# Mutational analysis of a nanobody against a Fusarium methyltransferase-domain protein

The target was a methyltransferase type 12 domain-containing protein from Fusarium, possibly represented by a single domain. Its binding site combined helices, hydrophobic strand residues and surrounding loops.

Target sequence: MAPLTKSRGQWGNRTKLITNWIGIKPPSSRPTKLLDYACGDGVASRALAPFMSTVRGMDIASGMVEQYNQMALKSGYTSTKMRAIQADLIDPELTPSSEIDTPGFFDFDVVVMCMALHHIEDPDNMILQLSKRLRPGGILLIVDWVASSVGSSAQAGNQTLGTISRMGFQENEVKGSYDNAGLEEWAWKLASAPSQVPREIGGEQQLFFARGKKPCS

Starting nanobody: QVQLVESGGGLVQPGGSLRLSCAASGFTVSSATMAWFRQAPGKEREGVSWLYPIFDIATYVDSVKDRFTISRHNANNTVYLQMNMLKPEDTAIYYCAARLFSPSSPGGSGIYYWGQGTQVTVSS

Residues are numbered sequentially along each chain, without an antibody numbering scheme. All structures and binding effects were computed, so experiments might show something different.

## 1. I54F + S109G

The binder with I54F + S109G was predicted to roughly match the starting design. In CDR2, Ile54 lay against target Met115, Val143 and Phe209, and the larger phenylalanine also reached Cys114 and Leu207. In CDR3, Gly109 lost serine's marginal contact with target Met64. The pair brought no net benefit and was not kept.

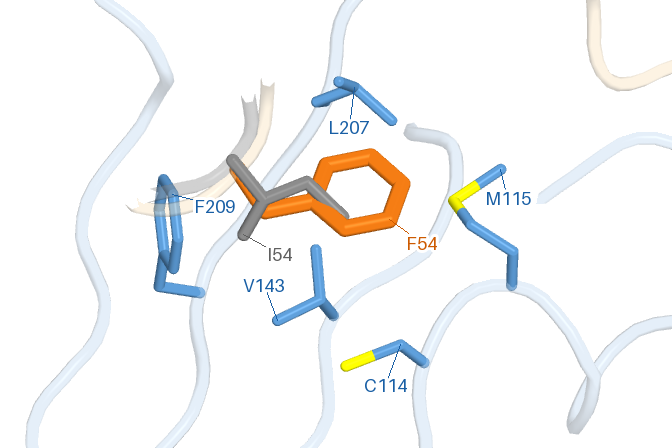
I54F beside target Cys114, Met115, Val143, Leu207 and Phe209, with the old side chain gray, the new one orange and target residues blue. In every panel, a dashed line is a polar contact in that particular model; the text follows the consensus of the predictions, so the two can differ.

## 2. F101R

The predicted effect of F101R was a reduction in binding. Phe101 in CDR3 rested on target Met115 and Trp145, whereas arginine retained only Met115. The pose shifted, breaking the salt bridge between binder Asp56 and target Arg14. A charged group probably suited this hydrophobic patch poorly, and phenylalanine was retained.

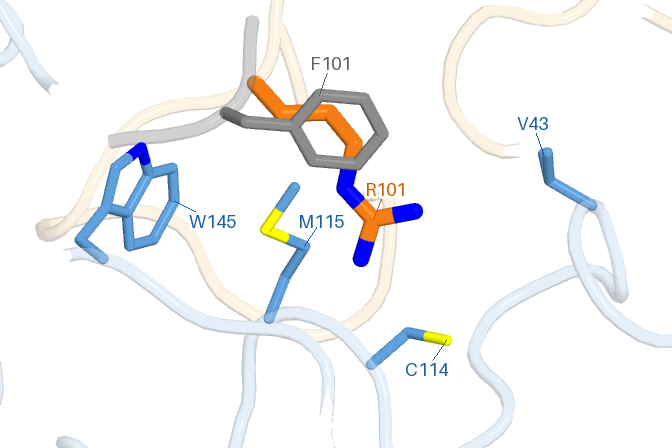
F101R with target Val43, Cys114, Met115 and Trp145.

## 3. I111P

I111P made the nanobody bind better in the model and was carried forward. Neither residue at this CDR3 position touched the target consistently, so direct contacts did not explain the gain. Elsewhere, binder Phe55 exchanged target Ile22 for Cys114. Proline restricts the backbone and may have favored a useful loop shape.

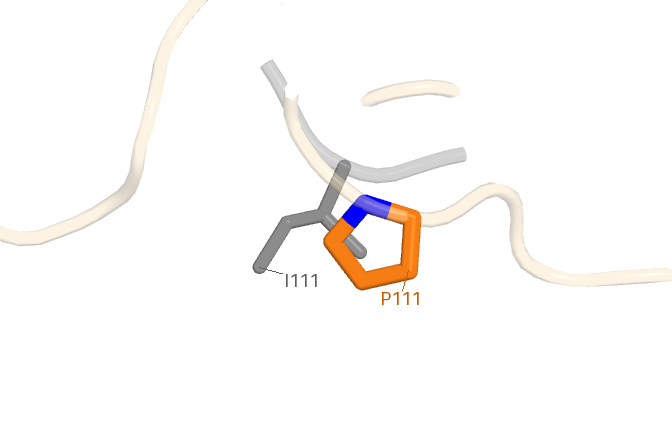
I111P, with no target residue near enough to be drawn.

## 4. R99E + S105R

The sequence containing R99E + S105R was predicted to bind more tightly and became the best design so far. In CDR3, Arg99 had formed a salt bridge with target Asp41. In a shifted pose, Glu99 paired with target Arg46 instead, despite remaining near the like-charged Asp41. Binder Arg105 grazed target Met115 and His119, where serine had made no stable contact. The new charge pairing may have helped, but neither mutation was tested alone.

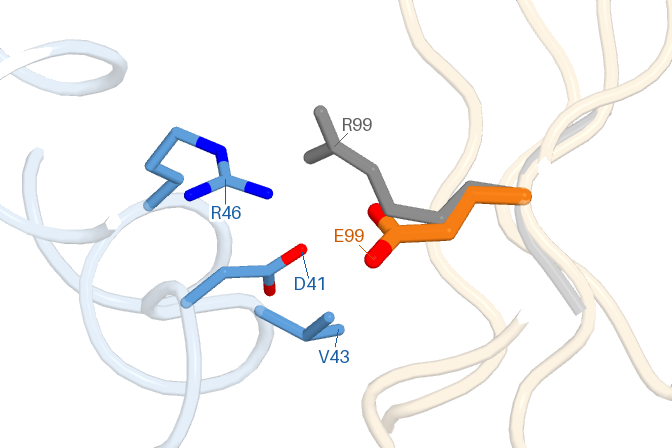
R99E near target Asp41, Val43 and Arg46, with the old binder superimposed on the new pose.

## 5. P106S

The binder with P106S was predicted to fall far short of the best design so far and was discarded. Pro106 in CDR3 sat against target His119, while serine contacted Ala38 instead. The backbone of binder Ser104 also lost its hydrogen bond to target His119, suggesting that proline both supplied packing and positioned its neighbors.

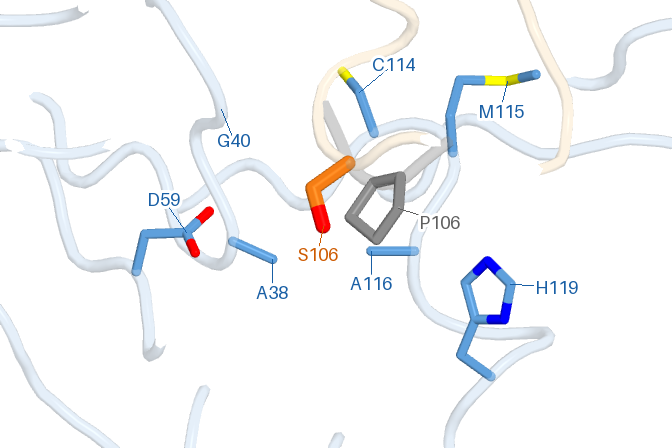
P106S with target Ala38, Gly40, Asp59, Cys114, Met115, Ala116 and His119.

## 6. Y52F + F101L

The computed effect of Y52F + F101L was weaker binding, and the pair was dropped. Without its hydroxyl, binder residue 52 left target Arg46 for Val43 and Ala44 while keeping Ala47. Binder Leu101 kept target Met115 but traded Val43 and Leu207 for Trp145. The pose moved and binder Glu99 lost its salt bridge, so even these conservative changes rearranged the interface.

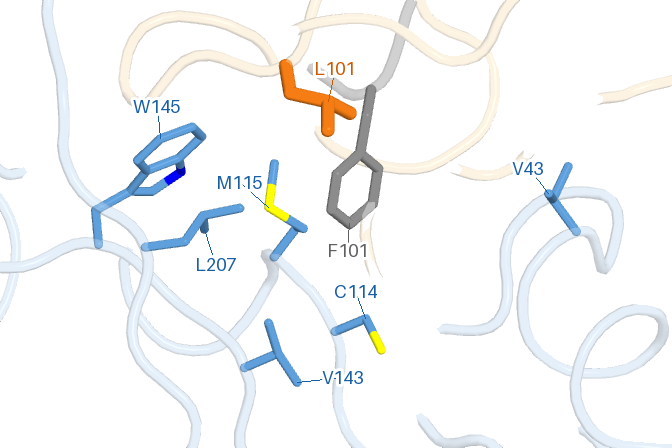
F101L with target Val43, Cys114, Met115, Val143, Trp145 and Leu207.

## 7. G107R

G107R made predicted binding far worse and was rejected. Gly107 in CDR3 had formed backbone-to-backbone hydrogen bonds with target Ala38 and Cys114. Arginine only brushed that region, and the binder shifted. Such a close backbone approach probably left no room for a large side chain.

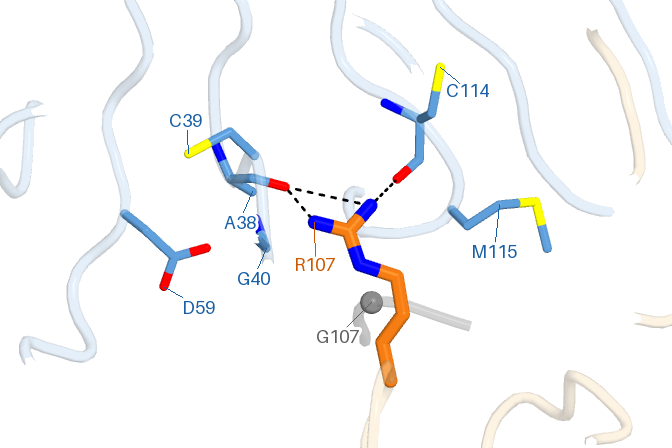
G107R near target Ala38, Cys39, Gly40, Asp59, Cys114 and Met115, with the old binder superimposed on the new pose.

## 8. G26L + E99S

The sequence containing G26L + E99S bound far more loosely in the model and was not kept. In CDR1, Leu26 remained peripheral, as glycine had been, near target Val197 and Pro198. Binder Ser99 escaped the like charge of target Asp41 but lost the Arg46 salt bridge, and the pose changed. The bridge may have outweighed the repulsion, although G26L could also have contributed.

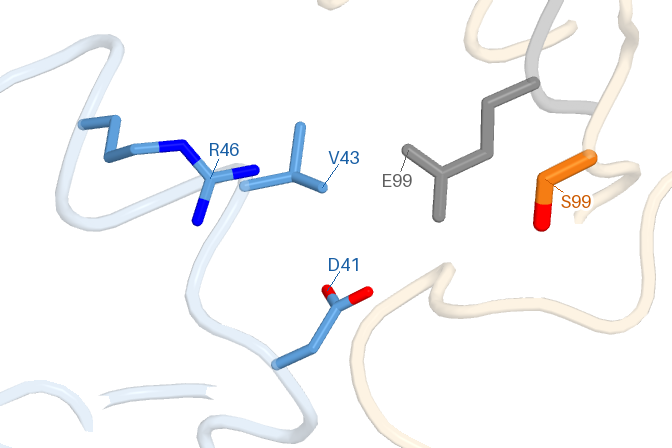
E99S with target Asp41, Val43 and Arg46.

## 9. I54Q + D56S

The binder with I54Q + D56S was predicted to greatly underperform the best design so far and was discarded. Binder Ile54 had contacted target Ala44, and binder Asp56 had lain against target Arg14. The variant could not be placed reliably, leaving its contacts unknown. A polar glutamine in hydrophobic surroundings was one possible cause.

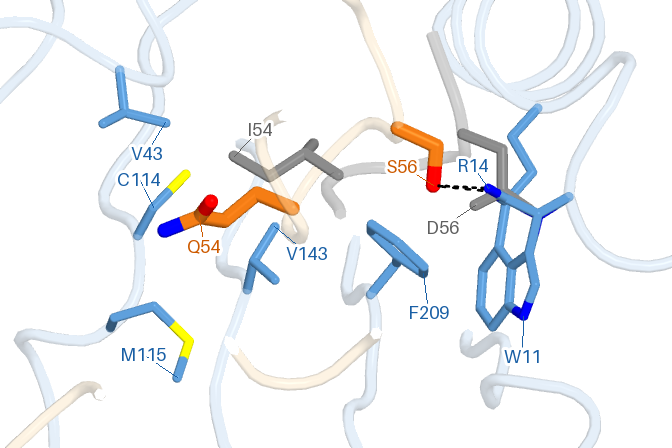
I54Q + D56S with target Trp11, Arg14, Val43, Cys114, Met115, Val143 and Phe209.

## 10. Y52D + F55Y

The effect of Y52D + F55Y was a large reduction in predicted binding, and neither was retained. Binder Asp52 kept tyrosine's contact with target Ala47 but not Arg46, despite the complementary charge. Binder Phe55 had nestled among target Ile18, Trp21, Ile22, Leu141 and Phe209. Tyrosine kept Ile18 and Phe209 but otherwise moved to Ala44, Ala47 and Leu48. Burying a hydroxyl, removing the ring at position 52, or both may have been costly.

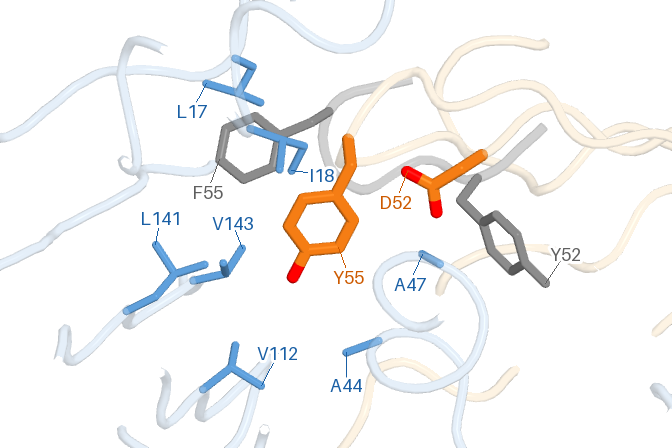
Y52D + F55Y with target Leu17, Ile18, Ala44, Ala47, Val112, Leu141 and Val143.

## 11. A58T + P111I

A58T + P111I made modelled binding much worse and was rejected. Binder Thr58 lost alanine's faint contacts with target Gly9 and Gln10. Binder Ile111 touched target Ile201, as proline by now did, but the binder lost its Glu99 salt bridge and the hydrogen bond from Ser102 to target Ile201. As in round 3, this suggested that proline shaped CDR3, though A58T might have shared responsibility.

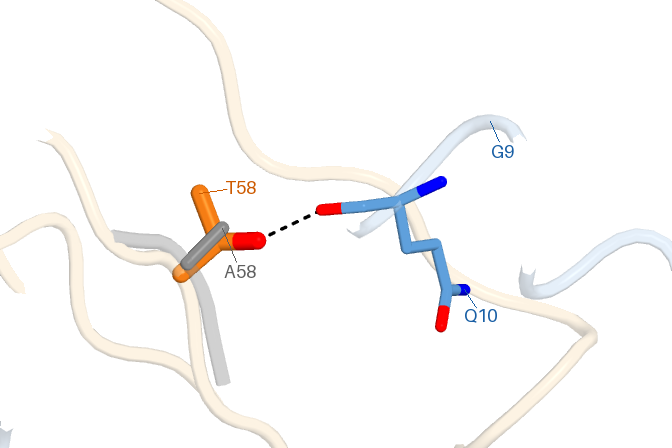
A58T with target Gly9 and Gln10.

## 12. S102R

The sequence containing S102R was predicted to bind far more loosely, so serine stayed. Binder Ser102 had hydrogen-bonded to the backbone of target Ile201. Arginine instead contacted target Met115 and bonded to the backbone of Ala38 and Cys114, the partners of binder Gly107. The pose shifted and binder Glu99 lost its salt bridge, so the new bonds apparently failed to compensate for the disruption.

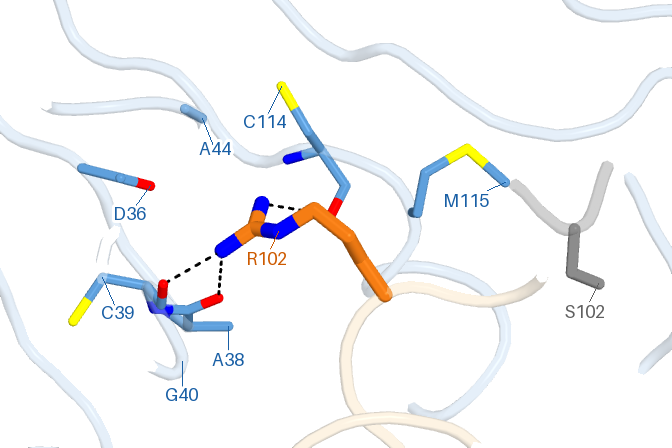
S102R near target Asp36, Ala38, Cys39, Gly40, Ala44, Cys114 and Met115, with the old binder superimposed on the new pose.

## 13. S104H + Y112A

The binder with S104H + Y112A was predicted to outbind the best design so far and replaced it. Binder His104 gave up serine's hydrogen bonds to target Ile201 but kept the backbone bond to His119 and packed against Trp145, Ile164, Ile201 and Gly202. Binder Ala112 lost only tyrosine's glancing contact with target Met71, while the backbone of binder Pro103 gained a hydrogen bond to target Trp145. Broader packing by the histidine ring was a plausible explanation, although the mutations were not separated.

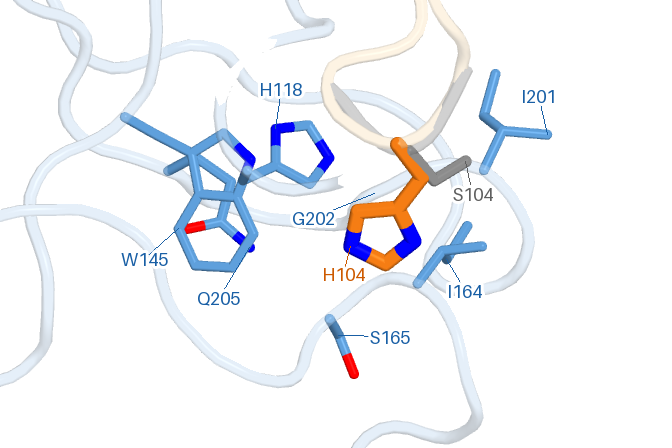
S104H with target His118, Trp145, Ile164, Ser165, Ile201, Gly202 and Gln205.

## 14. A58P

The computed effect of A58P was a reduction in binding, and alanine was retained. Proline removed a faint CDR2 contact with target Arg14, and binder Pro103 lost its bond to target Trp145. The small local change explained little, though proline may have strained the backbone.

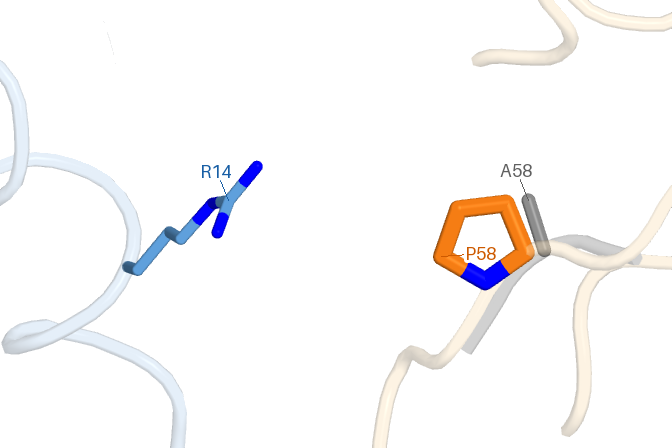
A58P with target Arg14.

## 15. P53L + S102T

P53L + S102T made predicted binding far worse and was discarded. Binder residue 53 moved from target Val43 to Leu207, while binder Thr102 preserved serine's contacts with target Ile201. The pose shifted, costing the binder its Glu99 salt bridge and the backbone hydrogen bonds of Pro103 and His104. Altered CDR2 geometry or crowding by threonine's methyl group could have been responsible.

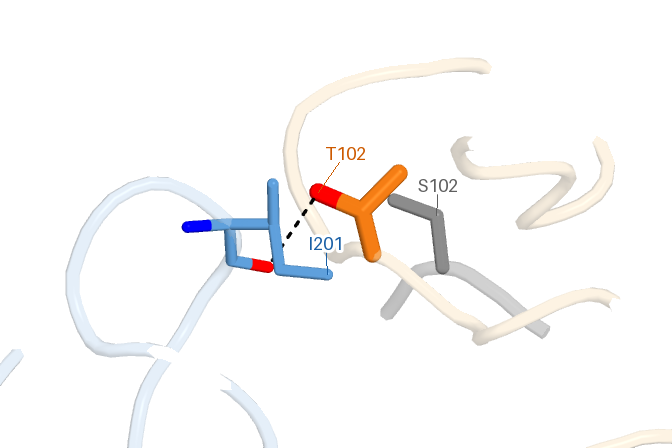
S102T with target Ile201.

## Final design

The overall best design came from round 13 and carried R99E + S104H + S105R + I111P + Y112A. It was predicted to bind far better than the starting nanobody, with a confidently modelled interface.

Final sequence: QVQLVESGGGLVQPGGSLRLSCAASGFTVSSATMAWFRQAPGKEREGVSWLYPIFDIATYVDSVKDRFTISRHNANNTVYLQMNMLKPEDTAIYYCAAELFSPHRPGGSGPAYWGQGTQVTVSS

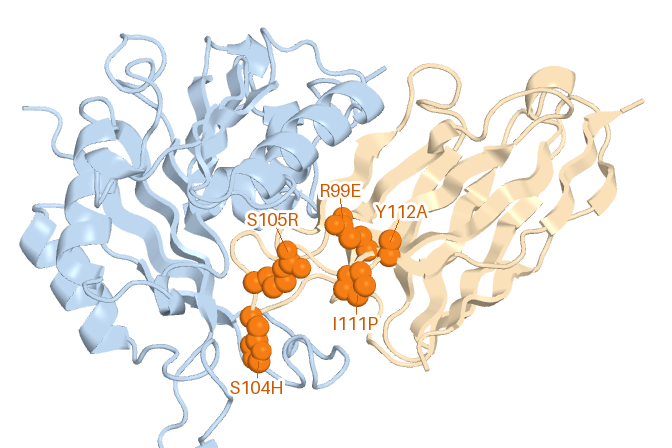
The final complex, with the target pale blue, the binder pale orange and side chains that differ from the start shown as orange spheres.

## What the predictions favored

In CDR2, the predictions favored hydrophobic packing: Ile54 against target Val143 and Phe209, and Phe55 in the pocket lined by target Ile18, Ile22, Leu48 and Leu141. Binder Tyr52 provided an aromatic surface against target Arg46 and Ala47.

In CDR3, they favored acidic Glu99 opposite target Arg46, aromatic Phe101 on target Met115, and small, polar Ser102 at the backbone of target Ile201. The binder's His104 ring lay against target Trp145 and Ile164, and its Gly107 allowed backbone pairing with target Ala38 and Cys114. Prolines at binder positions 106 and 111 appeared to support the loop's shape.

The predictions argued against arginine at binder positions 101, 102 and 107, serine at 106 and proline at 58. More polar residues at 52, 54 and 55 and removal of the acid at 99 also looked unfavorable, although that evidence, like the support for His104, came only from paired mutations.